# Shaping a Minibinder for a HEPN Domain Protein

The binder covered a largely helical surface on a HEPN domain-containing protein from Hyphomicrobiales. A helix near the end of the target chain offered charged, polar and aromatic side chains, and a short neighboring segment added a proline, a histidine and lysines. Every structure and binding outcome described here came from computation, not from measurement.

Target sequence: MNDAKFRENDLFRGDRDNSRTNACVGDNGGRYDLYDYALGYFDAALILLRAAQQSGAIVDTLVYPACYSYRHSLELFMKWLVNEMGRLLADEELKAAKVHDLTKNWNRAAEGFQKLPKHIAKPAEIELIALAIRCVDEIDPNGETFRFSDDRKERQHLKEWSLINLTVLLGYAEGTIEIMKDWQYRLDSYRENR

Starting binder sequence: MTNQENKEAAEKYLREKLEELLRLVKKGKMLKRAALEEAKKLLRRVFQRYNAGAFLEDQYYELGELIFDYASRIRKAKRE

Structure prediction before any mutation:
Amino acid sequence: MNDAKFRENDLFRGDRDNSRTNACVGDNGGRYDLYDYALGYFDAALILLRAAQQSGAIVDTLVYPACYSYRHSLELFMKWLVNEMGRLLADEELKAAKVHDLTKNWNRAAEGFQKLPKHIAKPAEIELIALAIRCVDEIDPNGETFRFSDDRKERQHLKEWSLINLTVLLGYAEGTIEIMKDWQYRLDSYRENR
Amino acid sequence: MTNQENKEAAEKYLREKLEELLRLVKKGKMLKRAALEEAKKLLRRVFQRYNAGAFLEDQYYELGELIFDYASRIRKAKRE
Repeated sequence: MNDAKFRENDLFRGDRDNSRTNACVGDNGGRYDLYDYALGYFDAALILLRAAQQSGAIVDTLVYPACYSYRHSLELFMKWLVNEMGRLLADEELKAAKVHDLTKNWNRAAEGFQKLPKHIAKPAEIELIALAIRCVDEIDPNGETFRFSDDRKERQHLKEWSLINLTVLLGYAEGTIEIMKDWQYRLDSYRENR
Repeated sequence: MTNQENKEAAEKYLREKLEELLRLVKKGKMLKRAALEEAKKLLRRVFQRYNAGAFLEDQYYELGELIFDYASRIRKAKRE
């Protein structure tokens, strides 16, 4: 079990007695990329949103990590998507911008879809993702809105917003993750058939 | 045979194979991962036939969309 190649410490280590909750990370068992990370954050958002459906008492505190996880998953997914398209098209100019701005990378992904076979992404799927990106970019353009109570100039976040309904958001989040999984499968299929 | 005749025959074959994959997954007789790999093989076959001139470009996209629609259904399927 102890492999000198991998580091550990008191908090971050394997445990033989609880082996079913040993998570494989890094290079252990394969390469984990932005898509794998995006899946994790989407799953976290869904878990939190579903928990909020069962108890209204916790919605006022769960909104922050749920929206953060959803926003972060979209950022990672956009970056993965653009990078994957660039690889498939052999286009060194098509790569993710290293920014928090969702719209920049979404515009690059949309350009990439124009160069890929039309059956990869349906118009309705593109419309749903574009809507999600636009709505998130309005409320959380920098990725900070749900992580901190105030911005860097000590102005309170969310002052112009009063309510975020977690049932409405759950519905969109469920659609988003399914599209992400469908696009990954279709792009992977395209790569293997080349 | 004409491109339209080729497309119609391929579509019938694909629907039969993909419905069987979906049925096996729903019955718990086939893992989702295995069924999704079989769908990729069907797409490869369609692509190879397209490159050989059997299909028009729009027909190739239509056949691919059919396979991808079934793949989504397989991934979402719940065991009966």

The 80-residue binder met this surface with its second and third helices. Each trial made substitutions in the working design, the best binder up to that point.

## Trial 1: Ala39 to Trp, Gly64 to Gln

The binder's Ala39, in helix 2, only grazed target Tyr185, as Gly64 in helix 3 did target His119. Enlarging both brought a large predicted loss, and the starting design was retained. The variant could not be placed reliably on the target, perhaps because one or both sites lacked room.

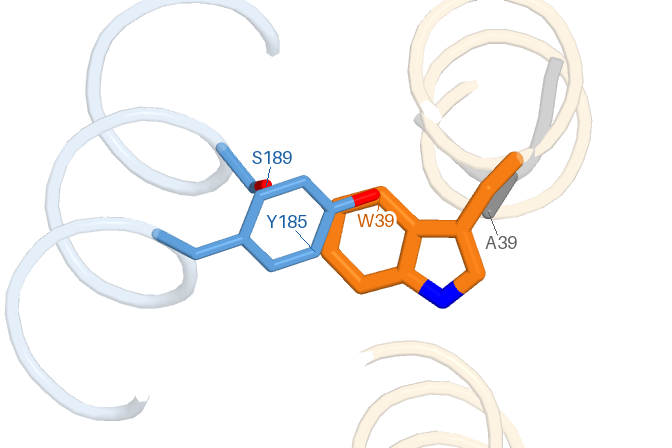
Ala39 to Trp near target Tyr185 and Ser189, overlaid on the earlier pose, with the old side chain gray, the new one orange and target residues blue. Each close-up shows one of several predicted models, with close polar atoms joined by dashes; only those that persist from model to model count as bonds in the text.

## Trial 2: Leu43 to Ser, Phe68 to Leu

Leu43, in binder helix 2, brushed target Ser189 and Asn193, while Phe68 in helix 3 nestled among target His119, Tyr185, Arg186 and Ser189. Predicted affinity was far lower with the smaller residues, and both were dropped. No dependable binding position emerged, possibly because they left this central patch underfilled.

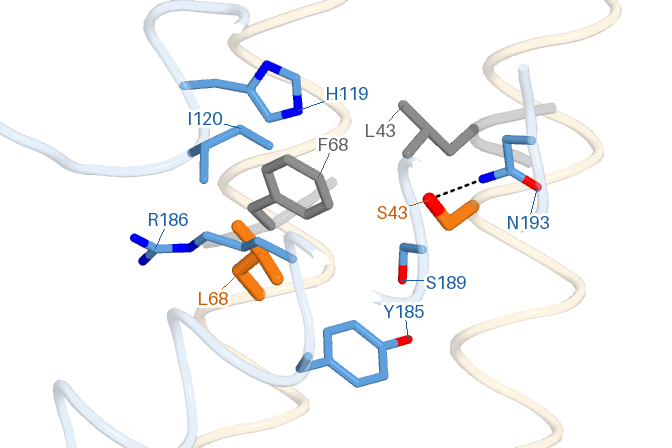
Phe68 to Leu and Leu43 to Ser near target His119, Tyr185, Arg186, Ser189 and Asn193.

## Trial 3: Lys40 to Tyr, Phe68 to Asn

Lys40, in binder helix 2, lay along target Tyr185 and Ser189 and formed salt bridges with Asp188 and Glu192. Replacing it together with the central Phe68 was predicted to diminish binding sharply, so neither substitution was kept. Placement became uncertain, plausibly from losing the charge pairs, the ring's packing or both.

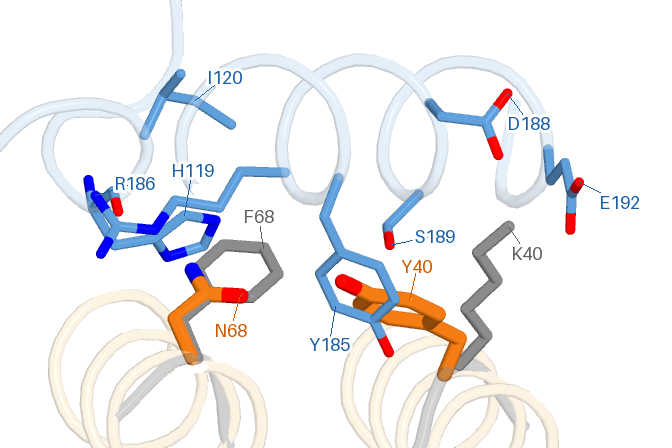
Lys40 to Tyr and Phe68 to Asn, overlaid on the earlier pose, near target His119, Tyr185, Asp188 and Glu192.

## Trial 4: Lys40 to Arg, Glu65 to Asn

The binder's salt-bridging Lys40 changed along with Glu65, which rested against target Lys122. A predicted loss followed, leaving the working design unchanged. The complex was poorly defined, which suggested that preserving positive charge at position 40 was not enough in this pairing.

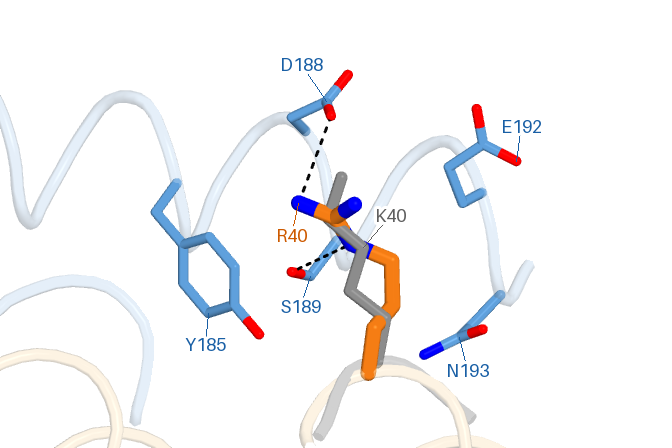
Lys40 to Arg near target Tyr185, Asp188 and Glu192.

## Trial 5: Phe47 to Leu, Gly64 to Thr

Binder Phe47 leaned on target Asn193, and binder Gly64 scarcely reached target His119. The substitutions lowered predicted affinity and were set aside. Leu47 still met Asn193 and Thr64 pressed against His119, but binder Tyr60 lost target His119, and binder Tyr61 lost target Lys118. The branched threonine may have displaced its neighbors.

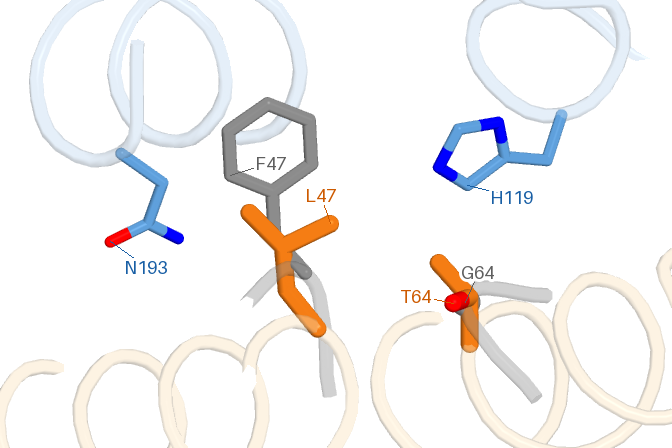
Phe47 to Leu and Gly64 to Thr near target His119 and Asn193.

## Trial 6: Leu43 to Tyr, Phe47 to Tyr

In binder helix 2, Leu43 lightly touched target Ser189 and Asn193, and Phe47 also met Asn193. Tyrosines at both sites produced a large predicted gain and entered the working design.

Tyr43 hydrogen-bonded to target His119 and fitted against His119, Ser189 and Tyr190. Tyr47 kept the Asn193 contact and also reached Tyr190. Some packing disappeared between binder Lys40 and target Glu192, and between binder Tyr61 and target His119. The likely benefit was that tyrosine, a broad ring with a polar tip, could span both target segments, although neither substitution was tested alone.

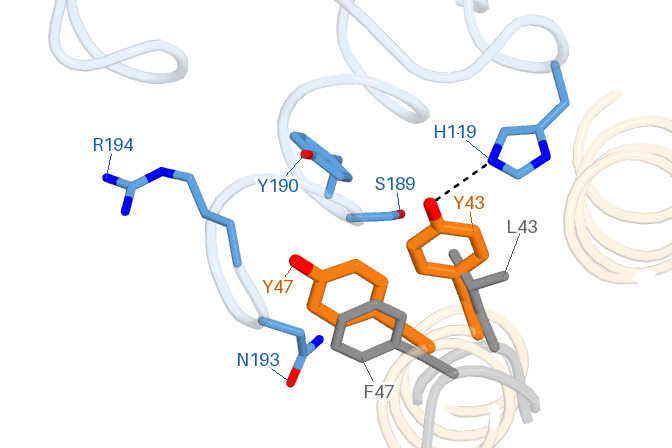
Leu43 to Tyr and Phe47 to Tyr near target His119, Ser189, Tyr190 and Asn193.

## Trial 7: Ser72 to Arg, Lys76 to Ala

In binder helix 3, Ser72 hydrogen-bonded to target Asp182 and Lys76 lay against target Glu178. This pair was predicted to diminish binding greatly and was discarded. Arg72 formed salt bridges with target Glu125 and Asp182 but approached the positive Arg186. Ala76 made no lasting contact, and binder Arg75 lost its hydrogen bond to the Glu178 backbone. Repulsion and lost contacts probably outweighed the new bridges.

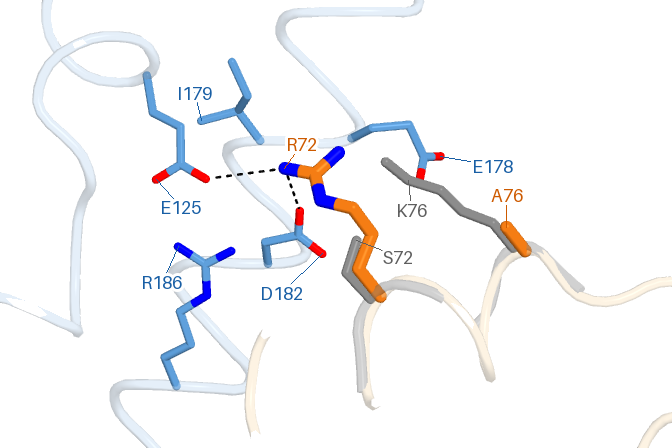
Ser72 to Arg and Lys76 to Ala near target Glu125, Glu178, Asp182 and Arg186.

## Trial 8: Asn51 to Glu, Tyr61 to Asp

Binder Asn51 had no consistent target partner. Tyr61, in helix 3, rested on target Pro117 and Lys118 and made a backbone hydrogen bond with His119. Predicted affinity was higher after the change, and both substitutions were carried forward.

Asp61 hydrogen-bonded to His119 and the Lys118 backbone, while Glu51 remained unengaged. A compact, negative acceptor may have suited this lysine-bearing segment, though an indirect contribution from Glu51 was also possible.

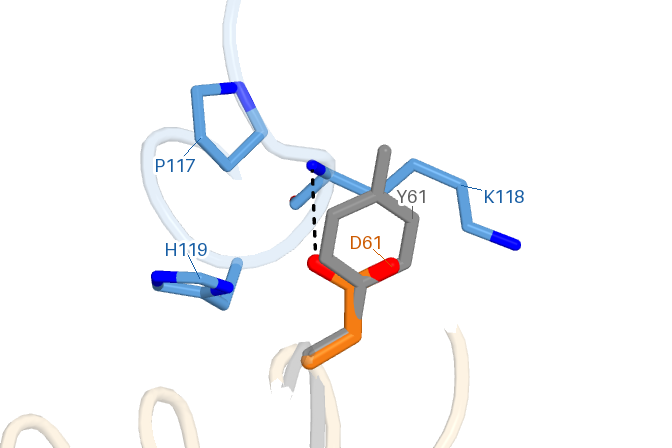
Tyr61 to Asp near target Pro117, Lys118 and His119.

## Trial 9: Arg44 to Tyr, Asp69 to Leu

At this stage binder Arg44 only skimmed target Glu192 and Asn193, whereas binder Asp69 formed a salt bridge with target Lys122. The result was a steep predicted loss, and the working design stood. The variant found no reliable position, perhaps partly because leucine could not balance the lysine's charge.

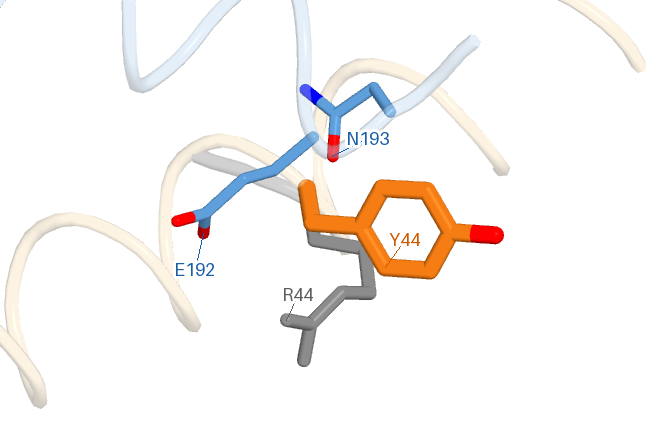
Arg44 to Tyr, overlaid on the earlier pose, near target Glu192 and Asn193.

## Trial 10: Arg45 to Glu, Tyr60 to Phe

Binder Arg45 made no persistent target contact, and binder Tyr60 covered target Pro117 and His119. Together the substitutions were predicted to boost binding, and they joined the working design. Phe60 kept the same partners, Glu45 acquired none, and binder Tyr43 lost a contact with target Asn193. These contacts did not explain the gain.

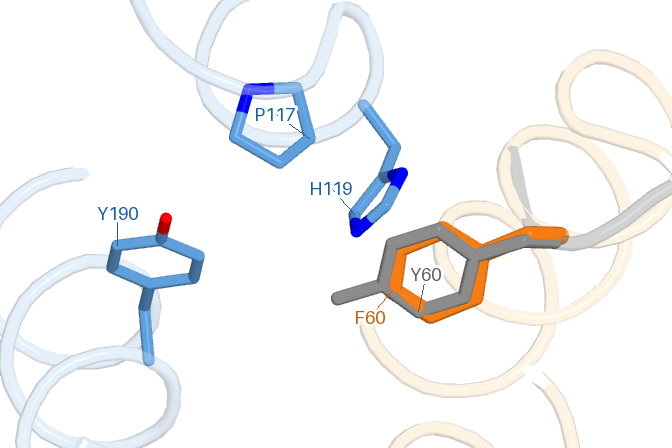
Tyr60 to Phe near target Pro117, His119 and Tyr190.

## Trial 11: Tyr43 to Thr, Phe68 to Leu

Both binder rings contacted target His119 and Ser189, with Tyr43 also reaching target Tyr190, and Phe68 reaching target Tyr185 and Arg186. Without them predicted affinity was much lower, so the rings stayed. No trustworthy arrangement was found, and the shorter side chains probably could not bridge the two target segments.

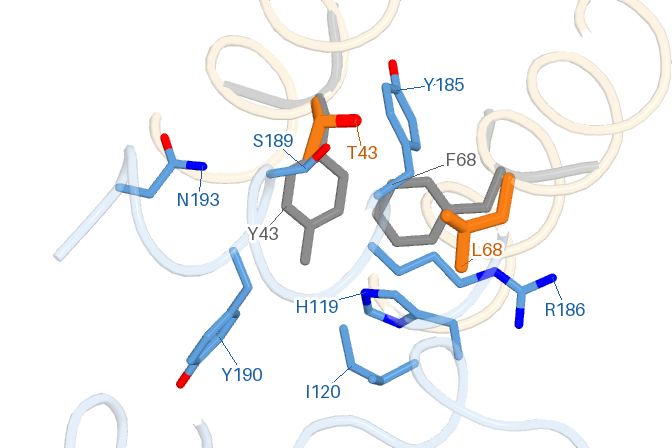
Tyr43 to Thr and Phe68 to Leu, overlaid on the earlier pose, near target His119, Tyr185, Ser189 and Tyr190.

## Trial 12: Tyr43 to Asn, Arg44 to Met

Binder Tyr43 hydrogen-bonded to target His119, and binder Arg44 by now formed a salt bridge with target Glu192 while touching Asn193. A large predicted loss ruled out this pair. The binder's position was unresolved. Asparagine likely lacked tyrosine's reach, and methionine offered no charge.

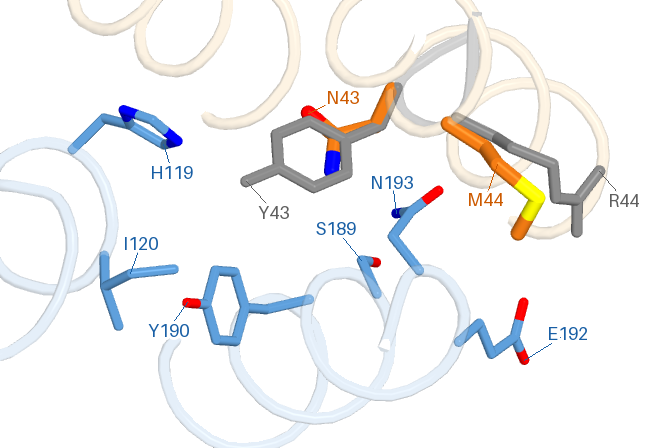
Tyr43 to Asn and Arg44 to Met, overlaid on the earlier pose, near target His119, Tyr190, Glu192 and Asn193.

## Trial 13: Phe60 to His, Phe68 to Tyr

Binder Phe60 sat against target Pro117 and His119, and binder Phe68 filled the central patch. The more polar rings were predicted to diminish binding and were not adopted.

Tyr68 kept the old contacts and added a hydrogen bond to target Ser189, but His60 only grazed His119. Binder Tyr43 lost contact with Ser189, and binder Arg44 lost its bridge to target Glu192. The added hydrogen bond apparently could not repay these losses.

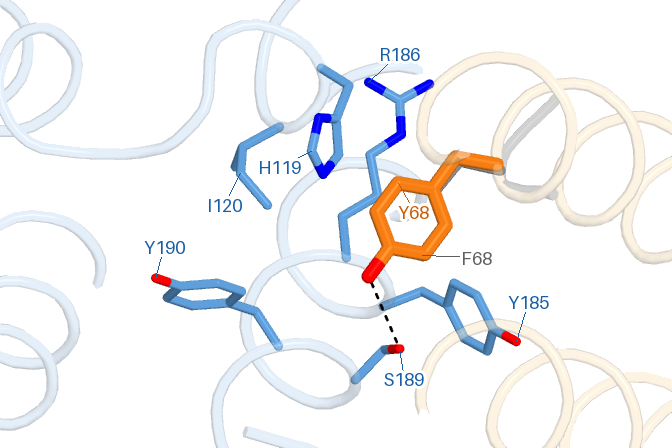
Phe68 to Tyr near target His119, Tyr185, Arg186 and Ser189.

## Trial 14: Arg44 to His, Lys76 to Arg

Binder Arg44 engaged target Glu192 and Asn193, and binder Lys76 touched target Glu178. Predicted affinity was essentially unchanged, and the working design was retained. His44 gave up the salt bridge but hydrogen-bonded to Asn193, while Arg76 gained bridges to target Glu178 and Asp182. The effects may have canceled, or both may have been small.

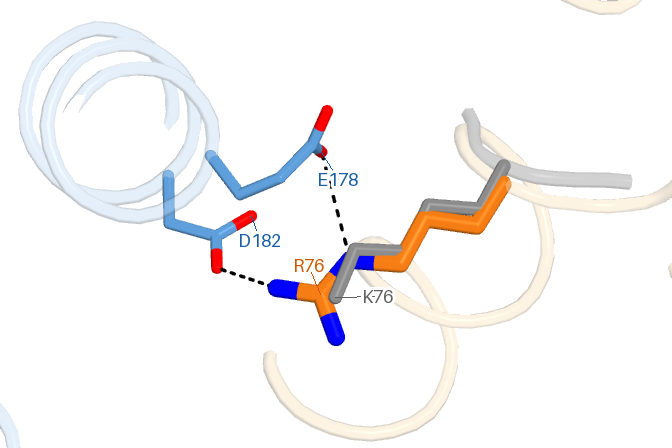
Lys76 to Arg near target Glu178 and Asp182.

## Trial 15: Tyr43 to Arg, Glu65 to Asp

Binder Tyr43 lay among target His119, Ser189 and Tyr190, and binder Glu65 met target Lys122. The predicted loss was severe, and neither substitution was kept. No well-defined complex resulted. Flexible arginine may have been a poor stand-in for the ring, or aspartate too short to reach the lysine.

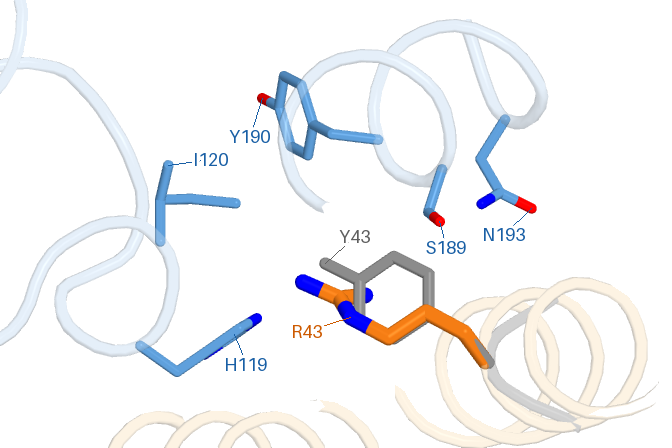
Tyr43 to Arg, overlaid on the earlier pose, near target His119, Ser189 and Tyr190.

## The final design

The working design from trial 10 was the best overall, with a confidently modeled interface and far higher predicted affinity than the start. It carried Leu43 to Tyr, Arg45 to Glu, Phe47 to Tyr, Asn51 to Glu, Tyr60 to Phe and Tyr61 to Asp.

Final binder sequence: MTNQENKEAAEKYLREKLEELLRLVKKGKMLKRAALEEAKKLYREVYQRYEAGAFLEDQFDELGELIFDYASRIRKAKRE

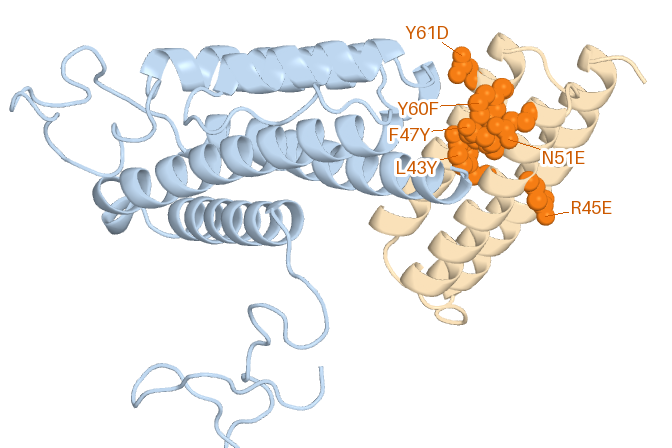
The final complex, with the target pale blue, the binder pale orange and side chains differing from the start as orange spheres.

## What the target wanted from a binder

The predictions favored an aromatic center on the binder: tyrosines at 43 and 47 against target Tyr190, with Tyr43 hydrogen-bonding to target His119, and phenylalanines at 60 and 68 beside that histidine.

Around it they favored complementary polar groups. Binder Lys40 paired with target Asp188 and Glu192, binder Asp69 with target Lys122, and binder Arg75, never varied, with target Glu178 and Asp182. Short hydrogen-bonding side chains suited binder positions 61 and 72.

The predictions disfavored variants that removed the rings at binder positions 43 or 68, enlarged Gly64, neutralized Lys40 or Asp69, or placed arginine at 72 near target Arg186. Because substitutions always came in pairs, each single-position preference remained an inference.